# Designing a nanobody against an AraC/XylS-type helix-turn-helix protein

The target is an HTH araC/xylS-type domain-containing protein from a Bacteroidota bacterium.

Target sequence: MKPSKHEHDLVLKAIIEHYTSTQFTAQRLAEIIGITEKRLNDICHTHFGKTPARLIQNYRIQRALEYHAEMGEENFNCILVGFDNHRRYVTALKKYRSTLKQ

Starting nanobody, numbered sequentially along the chain: QVQLQESGGGLVQPGGSLRLSCAASGSISSFNIMGWYRQAPGKQRELVAAIHSDGSTSYADSVKGRFTISRDNAKNTVYLQMNSLKPEDTAVYYCTALDNSTRTLYWGQGTQVTVSS

Co-folded model of the target and the binder:
Amino acid sequence: MKPSKHEHDLVLKAIIEHYTSTQFTAQRLAEIIGITEKRLNDICHTHFGKTPARLIQNYRIQRALEYHAEMGEENFNCILVGFDNHRRYVTALKKYRSTLKQ
Amino acid sequence: QVQLQESGGGLVQPGGSLRLSCAASGSISSFNIMGWYRQAPGKQRELVAAIHSDGSTSYADSVKGRFTISRDNAKNTVYLQMNSLKPEDTAVYYCTALDNSTRTLYWGQGTQVTVSS
């Protein structure tokens, strides 16, 4: 079964709406849009070339970089963009930056 | 213009409880996140707890299991229930509200919490 443009748009909308919740996972994403995790994996690989977890993580990092520019480092906390601890945030940031070197 | 007013701070013995309240002058439905920061003397501010517009909650590791954040949209009020208080929890606690669209973090004036025997 091929992913559709509608399913692609539902994935993006759910991420945009829910990414700040630290309880928002790939499993929760699939639940929100009413599909299986297997189907969600298929959609994300086909349309984005990434796992759902990586797509969520990348969106969070993009928003974190904007927040650093706007509110300053002292007021930013990775919880504000959905990371539940600093170590996970730093790891995600390093991965994101490594993909930009291409 | 958003105004946030904290209340409920005070002096309490270790192991005790306090409940902080934060009343907002504008509609809290316009904020994606409301929460609490704290700052102890000589320390940097840290986020303690946050409640998101979908009702989900987030906590710093240092307070998980002891603190509970909640909100009452009808009263435009956010609460922080603090149980099993420790001397390390002594700080000024600030209510905050985050508007994602402007990426603006609004701050209350702060309320002192002192945990001392």

Every structure and binding effect described here is a computational prediction, not a measurement.

## CDR3 and the target helix around Y67

Does changing the binder's L to D at position 98 outperform the starting design, our running best?

Prediction: No, performance is on par, so leucine stays. L98 rests against the target's Y67 and L80. Aspartate keeps touching Y67, hydrogen-bonds to it and forms a salt bridge with target R63. Binder R45 and N100 lose hydrogen bonds, however, which may cancel the gain.

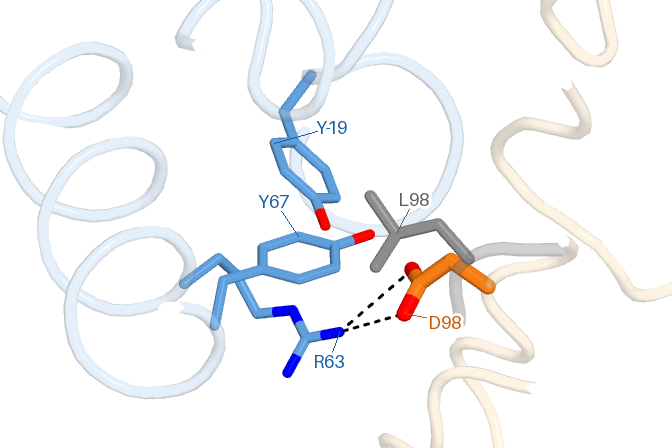
L to D at position 98 near target R63 and Y67, with the old side chain gray, the new one orange and target residues blue. Dashes in these pictures mark polar contacts in a single prediction; only those that persist from model to model count as bonds in the text.

How would you rate R to F at position 103: helps, hurts or neutral?

Prediction: Neutral, and it is not kept. Both side chains lie along the target's E66, Y67 and E70, but phenylalanine gives up the salt bridge to E66. That exchange seems to cost little.

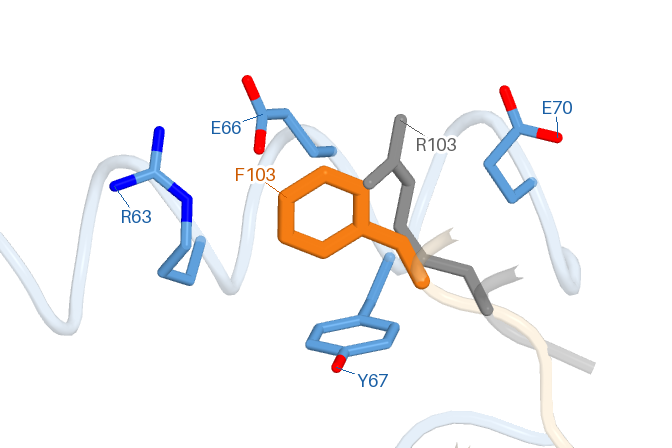
R to F at position 103, with target E66, Y67 and E70.

If L to D at position 105 were built, would it beat the running best?

Prediction: Probably not; it falls far short. L105 sits against the target's M71, and with aspartate the binder has no reliable docked position. A charge is probably a poor partner for the greasy methionine.

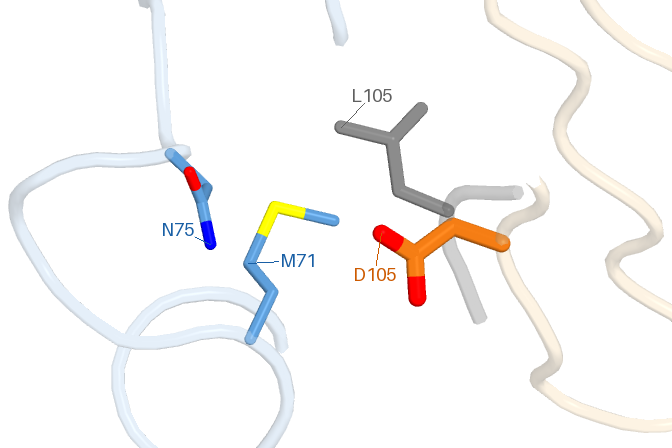
L to D at position 105, laid onto the earlier pose, with target M71 and N75.

## Side chains in CDR2 and CDR3

Does the design with A to E at position 50, in CDR2, bind less well than the running best?

Prediction: Yes, far less well. A50 only grazes the target's I79, and glutamate leaves the binding arrangement uncertain. There may be no room for a long, charged side chain beside this hydrophobic residue.

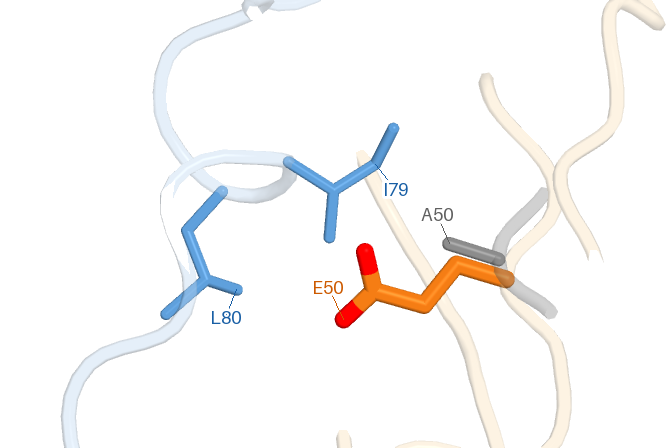
A to E at position 50, with target I79 and L80.

Is H to K at position 52 harmful or helpful?

Prediction: Harmful, apparently. This CDR2 histidine nestles against the target's T20 and S21 and hydrogen-bonds to the T20 backbone. With lysine, no convincing complex emerges, perhaps because a flexible chain cannot reproduce the ring's fit.

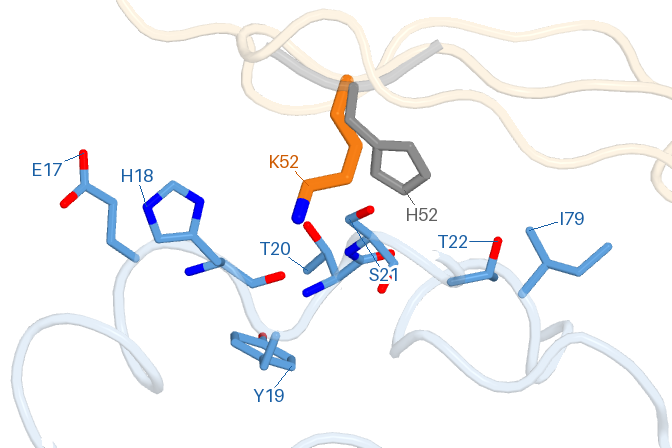
H to K at position 52, laid onto the earlier pose, with target T20 and S21.

Is it fair to say that R to K at position 103, back in CDR3, outperforms the running best?

Prediction: No, the two are level, and arginine stays. Lysine preserves the packing on the target's E66, Y67 and E70, along with the E66 salt bridge. Since phenylalanine also does as well, this position looks tolerant.

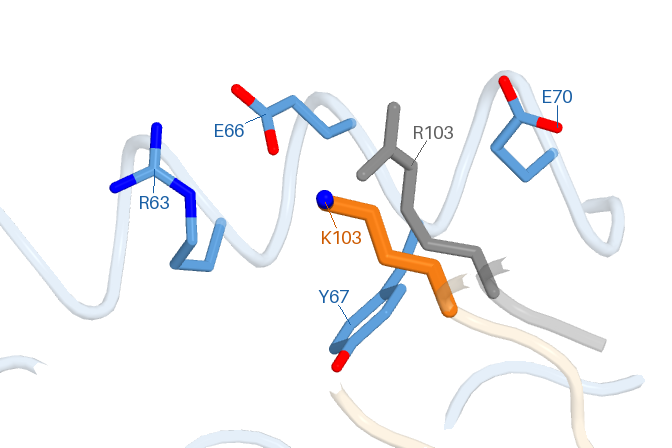
R to K at position 103, with target E66, Y67 and E70.

## CDR1, CDR2 and the target's T20 loop

What is your rating for N to D at position 32, in CDR1: helps, hurts or neutral?

Prediction: It helps greatly, and this design becomes the running best. N32 has no lasting contact with the target, whereas aspartate hydrogen-bonds to target T20. Binder H52 also moves its backbone hydrogen bond from target T20 to S21. The carboxylate, a strong hydrogen-bond acceptor, may help anchor CDR1.

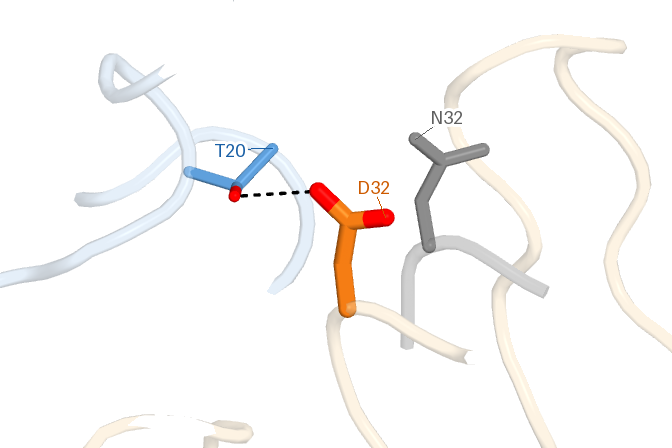
N to D at position 32, with target T20.

Suppose we build D to Q at position 54, in CDR2: would it beat the running best?

Prediction: Most likely, yes, and it joins D32 in the new running best. D54 hydrogen-bonds to the target's S21, while glutamine merely brushes target I16 and E17. The binder shifts, though, and its D32 leaves T20 to form a salt bridge with target R63, also hydrogen-bonding to and packing against Y67. The benefit probably comes from this rearrangement more than from glutamine's own contacts.

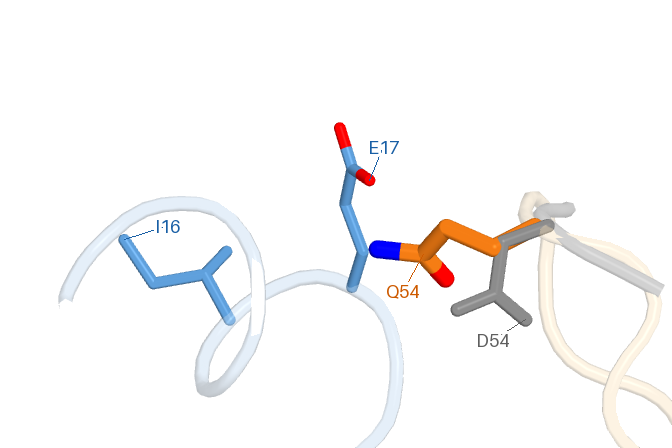
D to Q at position 54, the old binder laid onto the new pose, with target I16 and E17.

Would S to P at position 56 leave the binder gripping less well than the running best?

Prediction: Yes, much less well. S56 in CDR2 now hydrogen-bonds to the target's T20. Proline presses against target E17 and T20 but has no hydroxyl to make that bond, and its ring may also constrain the loop unfavorably.

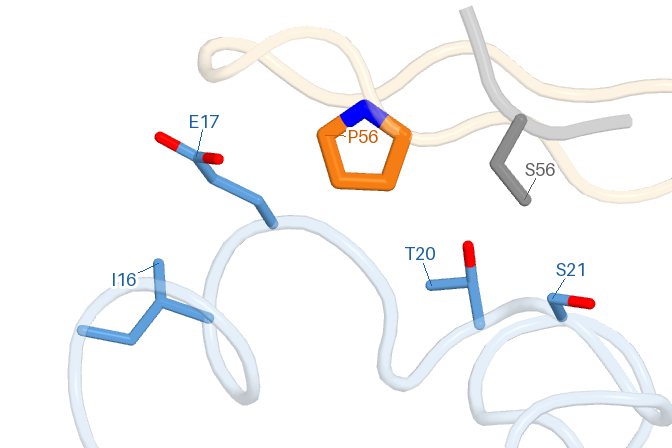
S to P at position 56, with target E17 and T20.

## CDR1 position 32 and CDR2 position 58

Is D to T at position 32 helpful or harmful?

Prediction: Very harmful, it seems. Threonine loses aspartate's links to the target's R63 and Y67 and makes only glancing contact with target T20. A neutral hydroxyl evidently cannot stand in for the carboxylate.

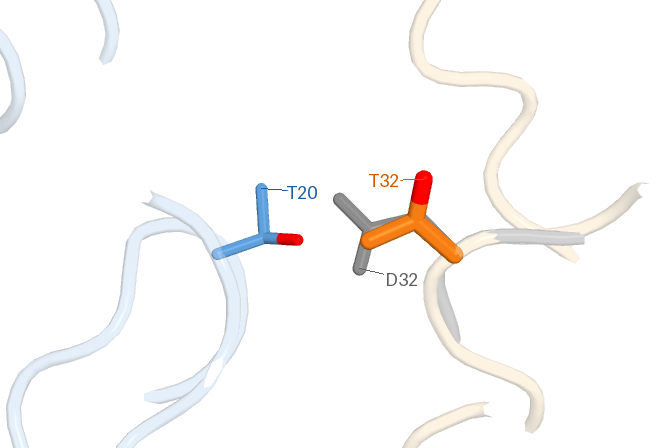
D to T at position 32, the old binder laid onto the new pose, with target T20.

Can we say that D to V at position 32 outperforms the running best?

Prediction: No, it underperforms by a wide margin. Valine still leans on the target's Y67 but offers neither the hydrogen bond to it nor the salt bridge to R63. New packing of binder L98 on target E70 and M71 does not compensate, suggesting that the polar bonds matter more.

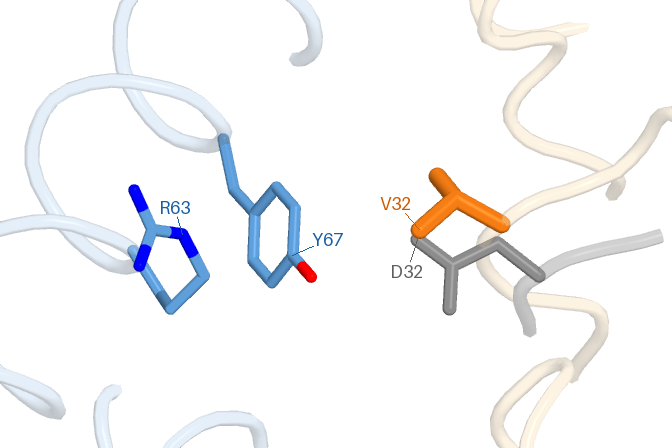
D to V at position 32, with target R63 and Y67.

Rate S to N at position 58: does it help, hurt or make no difference?

Prediction: It helps, and the running best now carries D32, Q54 and N58. Serine touches the target's I79 and hydrogen-bonds to its backbone. Asparagine does the same and also reaches the backbone of target T20, so its longer amide plausibly ties the two target segments to CDR2. Binder H52 also gains contact with target L80, while binder L47 loses touch with I79.

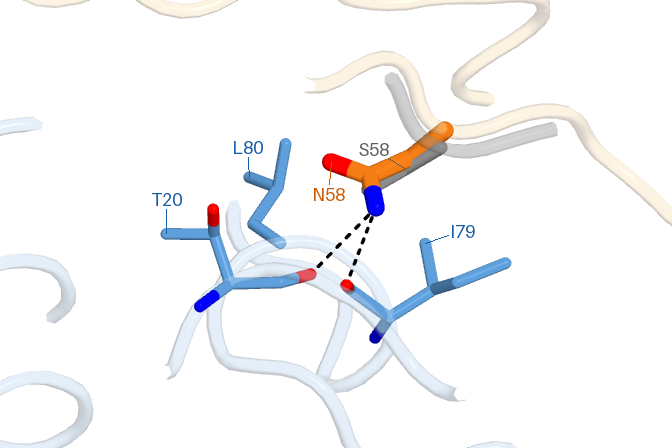
S to N at position 58, with target T20, I79 and L80.

Assuming D to G at position 32 were built, would it beat the running best?

Prediction: Probably not; it trails badly. With no side chain, glycine loses aspartate's hold on the target's R63 and Y67 and finds no stable replacement. Asparagine, threonine, valine and glycine each fare far worse than aspartate in their comparisons, which points to the negative charge.

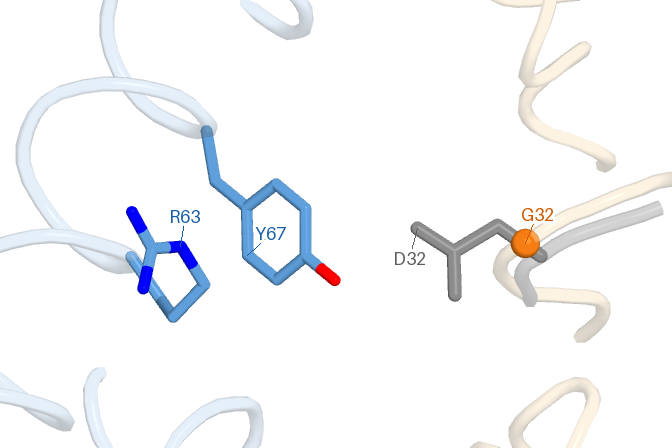
D to G at position 32, with target R63 and Y67.

## CDR2 positions 54 and 59

Does the design with Q to D at position 54 bind less well than the running best?

Prediction: Yes, far less well. Aspartate trades glutamine's light touch on the target's I16 and E17 for the earlier hydrogen bond to target S21. The binder moves again, and its D32 abandons target R63 and Y67 for T20. A new hydrogen bond can apparently be costly if it favors a poorer overall arrangement.

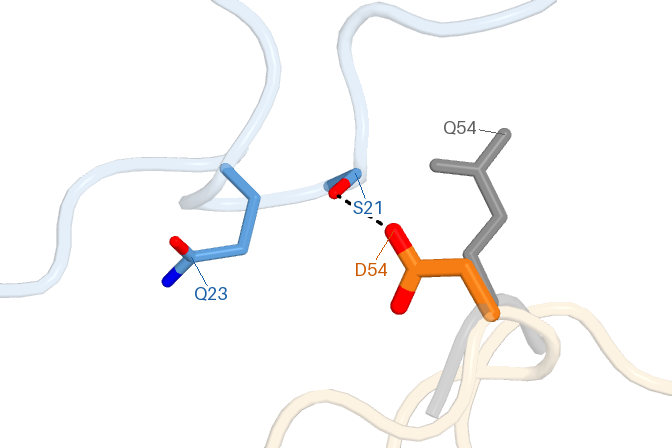
Q to D at position 54, the old binder laid onto the new pose, with target S21 and Q23.

Is Q to N at position 54 harmful or helpful?

Prediction: Neither, apparently, so glutamine stays. Asparagine hydrogen-bonds to the backbone of target E17, which glutamine only skims, and binder D32 keeps its partners. Because asparagine is about the size of aspartate, charge is the likelier problem with D54, possibly through repulsion from E17.

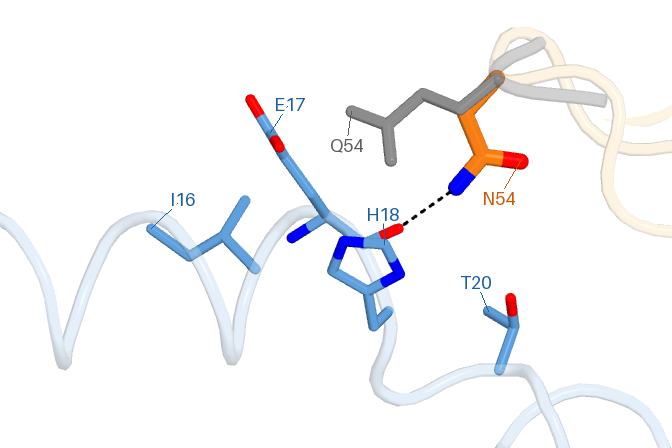
Q to N at position 54, with target I16 and E17.

Is it true that Y to F at position 59 outperforms the running best?

Prediction: No, they are about even, and tyrosine stays. Either ring makes only marginal contact with the target's I79, so the hydroxyl seems to add little.

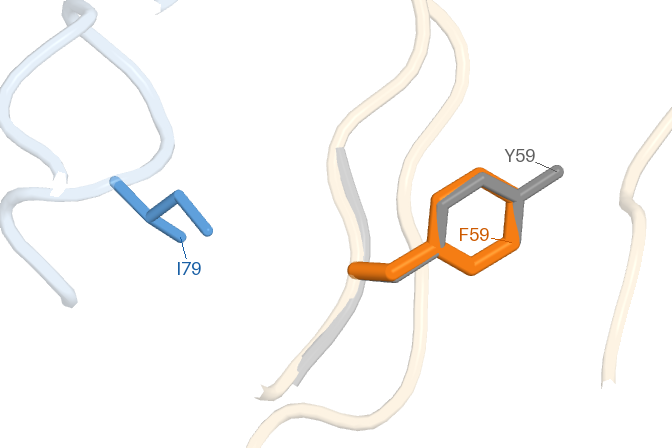
Y to F at position 59, with target I79.

## What this target wants from a binder

The best design overall combines N to D at position 32, D to Q at position 54 and S to N at position 58. It is predicted to bind far better than the start, with a confidently modelled interface.

Final sequence: QVQLQESGGGLVQPGGSLRLSCAASGSISSFDIMGWYRQAPGKQRELVAAIHSQGSTNYADSVKGRFTISRDNAKNTVYLQMNSLKPEDTAVYYCTALDNSTRTLYWGQGTQVTVSS

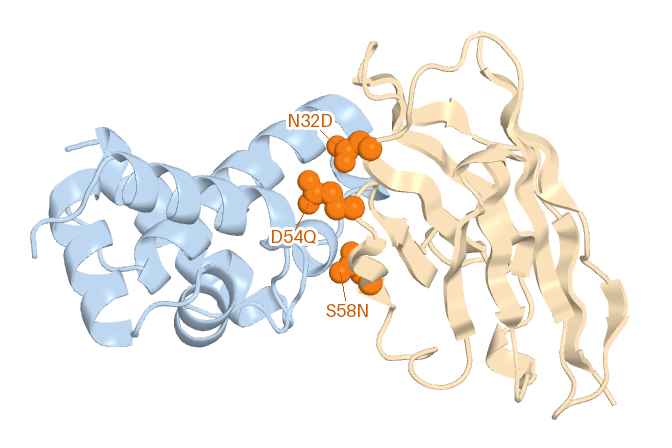
The whole final complex, with the target pale blue, the binder pale orange and the side chains that differ from the start as orange spheres.

The predictions favor aspartate at binder position 32, paired with the target's R63 and Y67. They also favor a neutral amide, glutamine or asparagine, at position 54, which seems to permit that pairing. Along the target's T20, they favor the binder's H52 for packing, S56 for its hydrogen bond, and N58 for bridging the backbones of target T20 and I79.

Position 50 does better small and uncharged beside target I79, and position 105 does better hydrophobic against target M71. The binder's framework residues Y37, R45, L47 and W107 contact the target's N75, N77 and L80, though no mutation tests their importance. Positions 59, 98 and 103 tolerate the replacements tried.

The predictions argue against an uncharged residue at position 32, glutamate at 50, lysine at 52, proline at 56, and aspartate at 54 or 105.